Designing a minibinder against a PadR N-terminal domain-containing protein

The target is a bacterial transcription regulator PadR N-terminal domain-containing protein, possibly just one domain of it.

Target sequence: MEPCILLLLSKGPSHGYGLLDDLEKQCGETPDVGNLYRTLRRMEKDGWVSSNWGTGENGPKKRVYELTDDGKEFLHSWAGGLEKNKELIDRFLEGFKKQFGREGDK

Starting binder: SSSSSAAIEEFRRMLLQALEEYLRSEEERLAAKGKSPEARRRILEGAFRENMKAPEEVIKFLRRLQ

Structure prediction before any mutation:
């Protein structure tokens, strides 16, 4: 859930029901509403997300979430690390399979 | 089987080394963007911690194949 929230907020600010809808439609996730808000609160405490009560003047009161500058850099550093891990895991598993997998007759 | 365990530990060492090298380059990028030393540490510690979760699961799986 957190990776998808970071990606969704990288596209722009959103309120909680917008994120819930986007998590389902764009990420195939159907989180419990309480779990979503607990996750957003944790991400805000960690400094990756900030929130503000939307407009004070013309709109209905909504809590709007957005990615902080630190959250943008965290997402970037995390994703780059994931790519390095994927490359190494793939290489190791190829070697393991070559040694112990399809050569069963020898 | 002890040599298979040693290979798994070598794989873990290689992953740690590659991730540390990557995060060192990330520290330079964050500094160039003007992030404070504390912000860089927080971001890099978070990224290191999160990126080690998946490798640990892979290592656990490989040990079960022995």
């Amino acid at each position: 859930m957190e990776p998808c929230i970071l990606l969704l907020l990288s596209k722009g600010p959103s309120h909680g029901y917008g994120l819930l809808d986007d998590l389902e439609k764009q990420c195939g996730e159907t989180p419990d509403v309480g779990n979503l808000y607990r996750t957003l609160r944790r991400m805000e405490k960690d400094g990756w997300v900030s929130s503000n009560w939307g407009t004070g003047e013309n709109g209905p009161k909504k809590r709007v979430y957005e990615l902080t500058d630190d959250g943008k850099e965290f997402l970037h550093s995390w994703a780059g690390g994931l790519e390095k891990n994927k490359e190494l895991i793939d290489r190791f598993l190829e070697g393991f399979k070559k040694q112990f997998g399809r050569e069963g007759d020898k | 089987s002890s040599s298979s365990s040693a290979a798994i530990e070598e794989f873990r060492r290689m992953l740690l080394q590659a991730l540390e090298e990557y995060l060192r380059s990330e520290e330079e990028r964050l500094a160039a963007k003007g992030k404070s030393p504390e912000a860089r540490r927080r971001i890099l510690e978070g990224a290191f911690r999160e990126n080690m979760k998946a490798p640990e699961e892979v290592i656990k799986f490989l040990r079960r194949l022995q």

All structures and binding effects here were computed rather than measured, so they may be mistaken.

1. The first design, S4->L/A18->G, ranked higher than the starting binder and became the reference. Neither S4 nor L4 held a steady contact with the target. In the binder's first helix, A18 had rested on target L88, whereas G18 only grazed K84 and L88. Losing the methyl may have let the helices settle differently, but the contacts did not explain the gain.

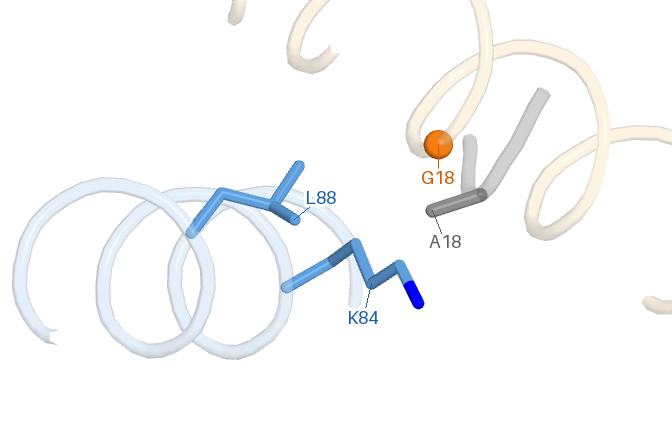
A18->G near target K84 and L88, with the old side chain gray, the new one orange and target residues blue. The close-ups each come from a single predicted structure, whose polar contacts are dashed; the text counts only contacts that most of the models share.

2. With A47->L/N51->F, computed binding went down sharply, and no reliable pose emerged. In the reference, these second-helix residues lay close to a target helix: A47 against S77, and N51 against G81, hydrogen bonding to the backbone of W78 and L82. Crowding was a plausible cause, though it could not be pinned on either edit.

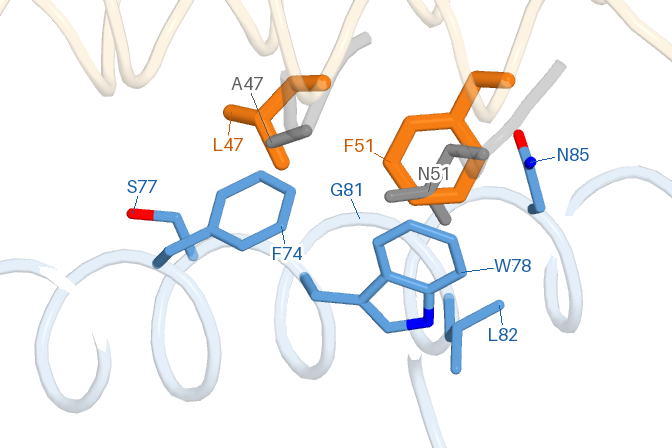
N51->F and A47->L with target F74, S77, W78, G81, L82 and N85.

3. Y22->L/E50->L was predicted to diminish binding. L22 still covered target G80 and G81 but lacked the tyrosine's hydrogen bond to the S77 backbone. L50 removed a negative charge near target E2 and lay against F74 and W78. That looked chemically favorable, yet the pair was not kept.

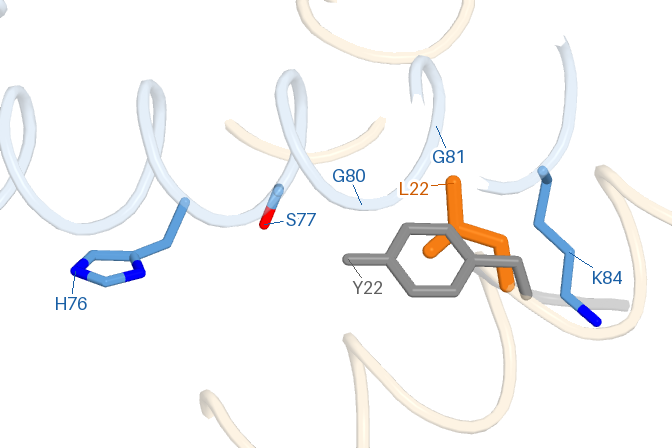
Y22->L with target H76, S77, G80, G81 and K84.

4. The modelled interaction got weaker with K35->Q/E50->Q. Q50 stayed on target W78 and replaced the like-charge pairing with E2 by a hydrogen bond. In the binder's loop, however, K35 had formed a salt bridge with target D70, which neutral Q35 hardly reached. The lost charge pair seemed the likelier cost.

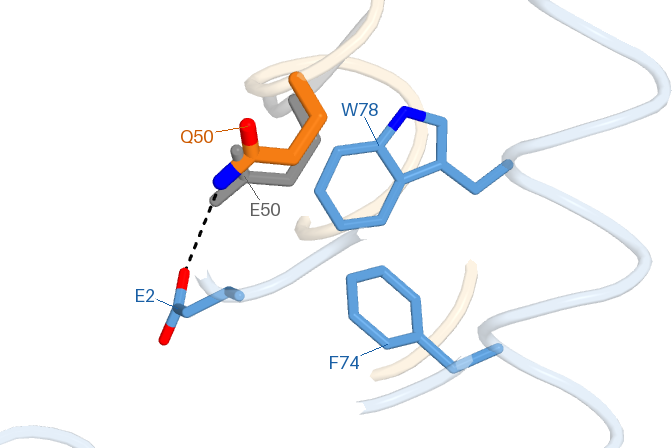
E50->Q beside target E2, F74 and W78.

5. G18->A/Y22->T ranked lower than the reference. The restored alanine fitted against target K84 and L88, but short T22 only skimmed G80, G81 and K84 and lost the bond to the S77 backbone. Glycines leave a helix face flat and exposed, and threonine may have covered it too poorly.

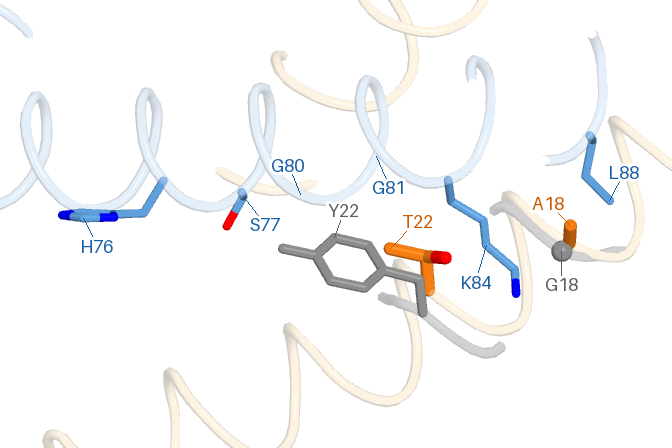
Y22->T and G18->A with target H76, S77, G80, G81, K84 and L88.

6. Y22->H/R29->H was expected to hurt binding. H22 stayed over the target glycines and hydrogen bonded to the backbone of both S77 and G81. H29 made a hydrogen bond to target E73 where arginine had made a salt bridge. Histidine is shorter and mostly neutral, so it may have been a poorer partner for that acid.

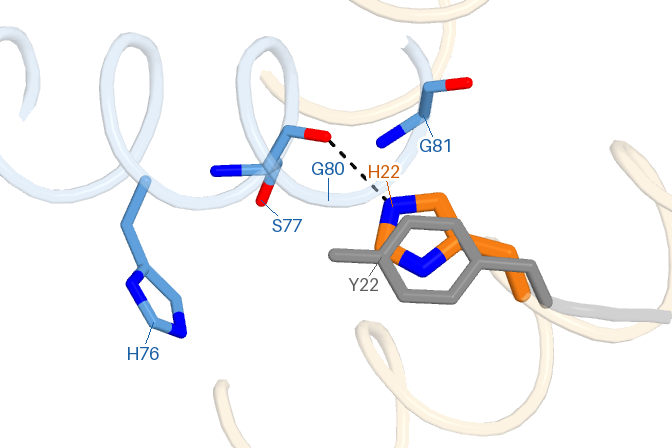
Y22->H with target H76, S77, G80 and G81.

7. Y22->W/E50->K/N51->E ranked far lower, and the complex could not be modelled with confidence. Lysine might have suited nearby target E2, but tryptophan added bulk over the glycines, and glutamate could not donate hydrogen bonds to the target backbone as N51 had. Without a trustworthy structure, these explanations remained guesses.

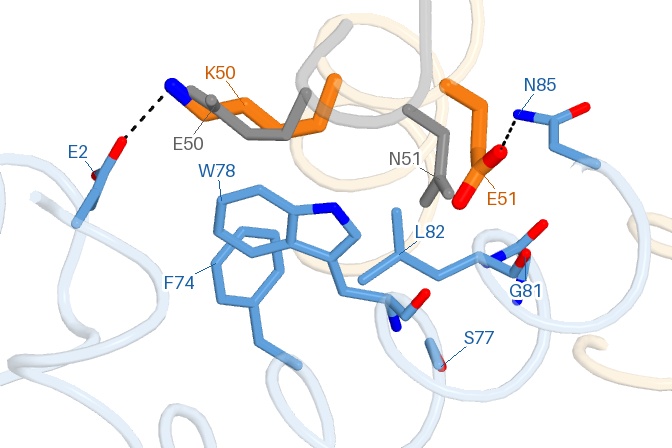
N51->E and E50->K with target E2, F74, S77, W78, G81, L82 and N85.

8. Computed binding went down with Y22->R/R42->Y, and the binder shifted on the target. R22 left G80 and S77 and hydrogen bonded to N85. Binder R42 had lain on target W48, with a salt bridge to D70 and a hydrogen bond to the D46 backbone; Y42 instead met target E2 and the target's own R42. Losing that anchor may have let the binder slide.

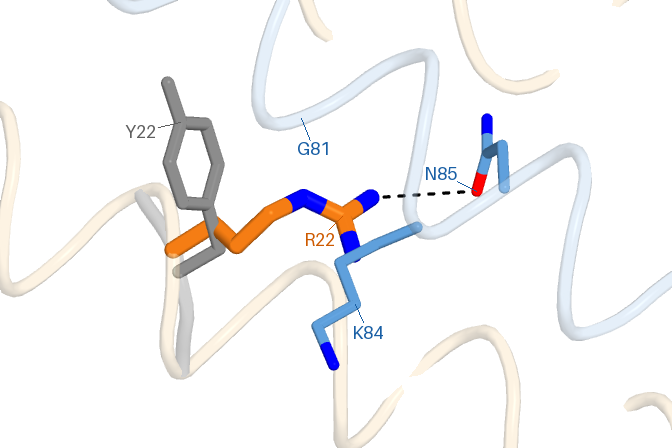
Y22->R with target G81, K84 and N85, the old binder laid onto the new pose.

9. A39->S/G46->E/N51->Y left predicted binding about the same, so the reference stayed. S39 gained a hydrogen bond to target D70, and E46 reached W48 and F74 while bringing its charge near E2. Y51 lay on G81 and N85 without the asparagine's bonds to W78 and L82. Gains and losses may have cancelled. Since a ring could fit at 51, A47->L became the stronger suspect in design 2.

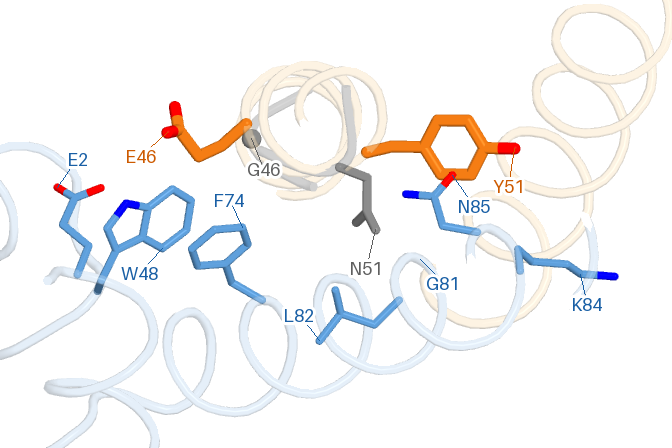
N51->Y and G46->E with target E2, W48, F74, G81, L82, K84 and N85.

10. For Y22->F/R29->G/K33->Q, the modelled interaction got weaker. F22 kept its ring on the target glycines but had no hydroxyl for the S77 backbone. Both salt bridges to target E73 disappeared, as G29 made no lasting contact and Q33 offered only a hydrogen bond. This fitted a preference for positive charge opposite E73, although glycine could also have loosened the helix.

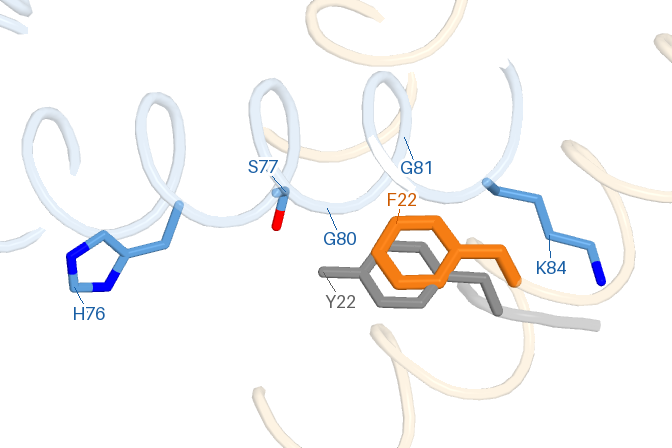
Y22->F with target H76, S77, G80, G81 and K84.

11. G46->A/P55->I was predicted to boost binding, and both edits were carried forward. G46 had scarcely reached target F74, while the alanine methyl nestled against W48 and F74 without bringing a charge. I55 made the contact with target N85 that proline had nearly missed. Both edits also replaced poor helix formers in the second helix, so either packing or stability could have contributed.

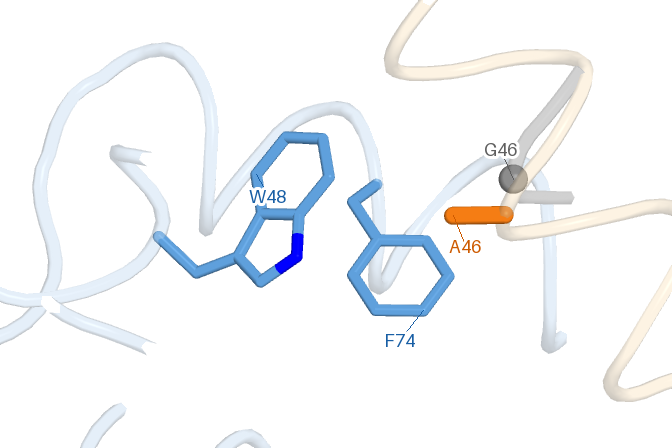
G46->A beside target W48 and F74.

12. N51->L/I55->A ranked about level with the new reference and was not kept. L51 traded hydrogen bonds to the target backbone for nonpolar contact with W78, G81 and L82, while A55 lost touch with N85. Neither asparagine nor isoleucine appeared essential, though one edit might have offset the other.

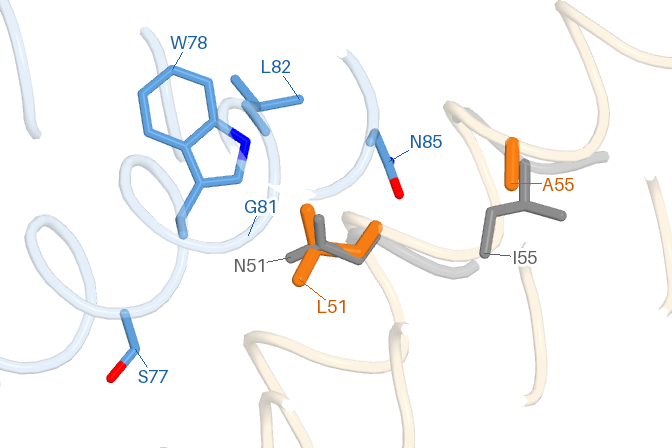
N51->L and I55->A with target S77, W78, G81, L82 and N85.

13. L15->F/R42->I was expected to hurt. F15 kept leucine's contact with target L88 and extended to N85. I42 still touched target W48, but a hydrocarbon side chain could supply neither the salt bridge to D70 nor the bond to the D46 backbone. Those losses offered the more visible explanation.

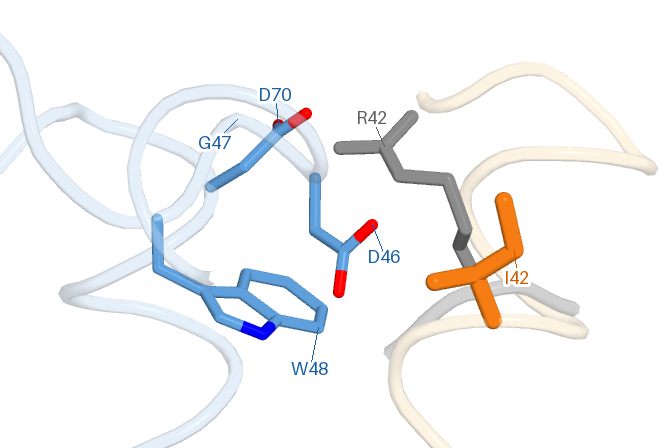
R42->I with target D46, G47, W48 and D70.

14. Computed binding fell steeply with L15->W/K35->P. W15 made more contact than leucine, touching target N85, L88 and I89 and hydrogen bonding to N85. P35, however, gave up lysine's salt bridges to target D69 and D70. Proline may also have distorted the loop, or the indole may have been too bulky despite its extra contacts.

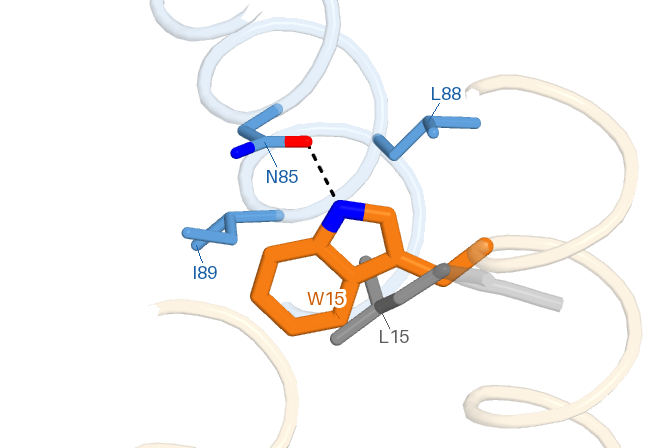
L15->W with target N85, L88 and I89.

15. The modelled interaction got stronger with M14->E/A54->D, which became the reference. Position 14 only brushed target L88 before and after. A54 had been a marginal neighbor of target L82, whereas D54 sat against it and hydrogen bonded to W78. A carboxylate is a good acceptor for the indole NH, making this the likelier source of the gain, though it was not tested alone.

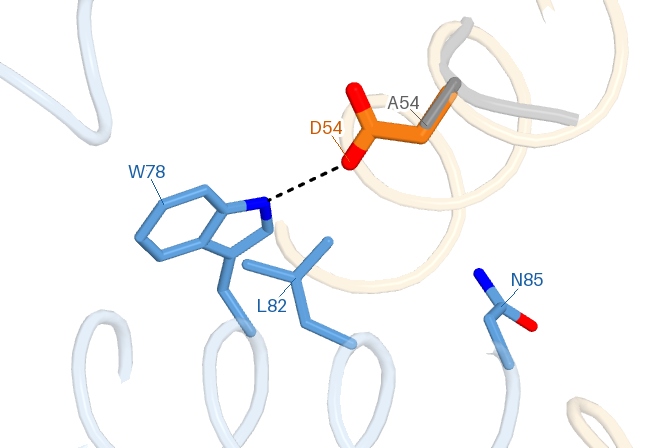
A54->D with target W78, L82 and N85.

16. F11->Y/R42->E/E50->A ranked lower. Y11 kept the contacts with target L88, I89 and F92 and added a hydrogen bond to the I89 backbone. A50 shed the like charge near E2 but lost contact with P3. E42 lost arginine's links to target D46 and D70, and reversing the charge beside those acids was probably unfavorable.

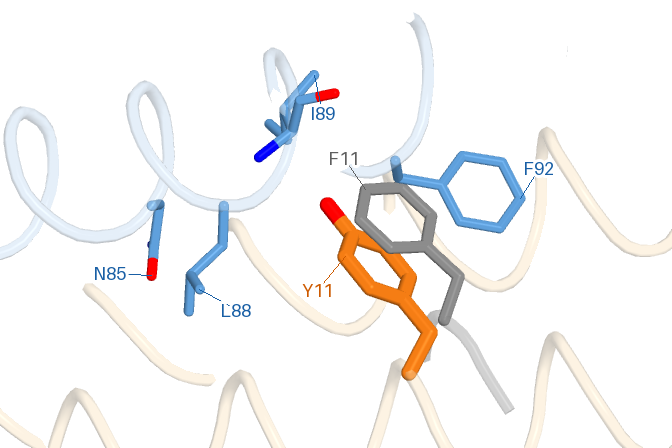
F11->Y with target N85, L88, I89 and F92.

17. L15->E/L19->D/I55->W was predicted to diminish binding greatly. New contacts did form: D19 made a salt bridge with target K84, and W55 hydrogen bonded to N85 and spread onto L88 and I89. But E15 lost N85 and placed a charge against nonpolar L88. Replacing both leucines with acids may have cost hydrophobic burial and destabilized the binder's first helix.

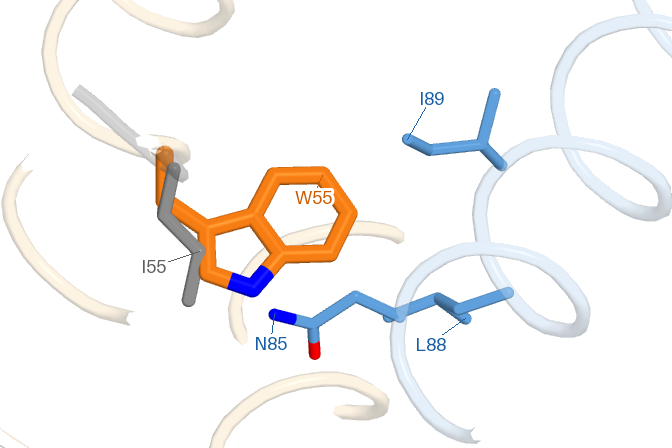
I55->W with target N85, L88 and I89.

18. With F11->L/L16->K/Y22->V, computed binding went up, and this design became the reference. L11 kept only target F92, while binder L15 now reached I89. Position 16 stayed clear of the target. V22 lay on G80 and K84, where similarly sized threonine had made little contact, perhaps because a wholly nonpolar side chain suited the spot. Tyrosine was evidently dispensable, but the contacts did not show which edit helped.

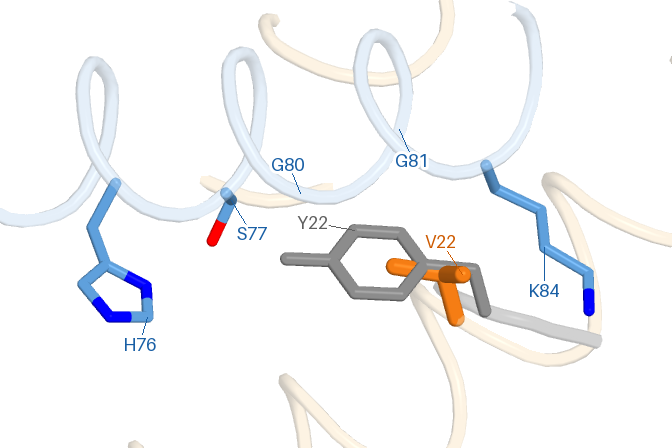
Y22->V with target H76, S77, G80, G81 and K84.

19. E45->A/F48->K made no appreciable difference to predicted binding and was not kept. Neither binder position had a stable contact with the target before or after, consistent with the flat result, although binder I55 slipped off target N85.

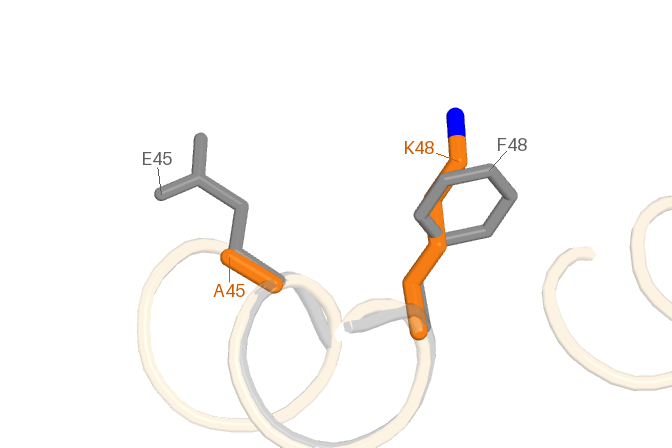
E45->A and F48->K, with no target residue close enough to be drawn.

The best overall was design 18, which ranked far higher than the start and had a confidently predicted interface. It carried S4->L/F11->L/M14->E/L16->K/A18->G/Y22->V/G46->A/A54->D/P55->I.

Final binder: SSSLSAAIEELRRELKQGLEEVLRSEEERLAAKGKSPEARRRILEAAFRENMKDIEEVIKFLRRLQ

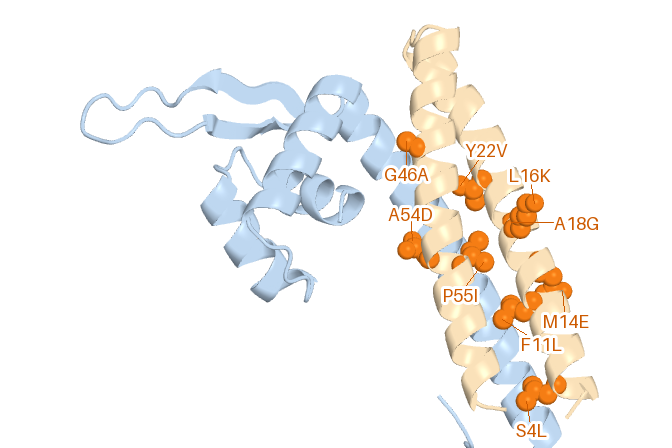
The whole final complex, with the target pale blue, the binder pale orange and side chains that differ from the start as orange spheres.

The predictions favored positive side chains facing the target's acidic patch: binder R29 and K33 at E73, and K35 at D70. Designs that replaced any of these ranked lower, as did those replacing binder R42, even though it retained only its contact with target W48 in the final model.

Elsewhere, they favored modest nonpolar side chains: binder I43 and A46 on target W48 and F74, A47 on S77, V22 on G80 and K84, and leucines at 4, 11 and 15 along the surface formed by L88, I89, F92 and F96. Polar contacts came from binder E26 to target H76 and S77, and from N51 and D54 to W78. Position 51 also tolerated leucine or tyrosine, and removing the like charge at binder E50 never rescued a design.

Because edits always came in groups, these preferences are inferences. The predictions argued against stripping positive charge near D70 and E73, putting acids at binder 15 and 19, and probably adding bulk at 15 or 47. Extra contacts alone were a poor guide, since tryptophans at 15 and 55 made more of them in designs that ranked far lower.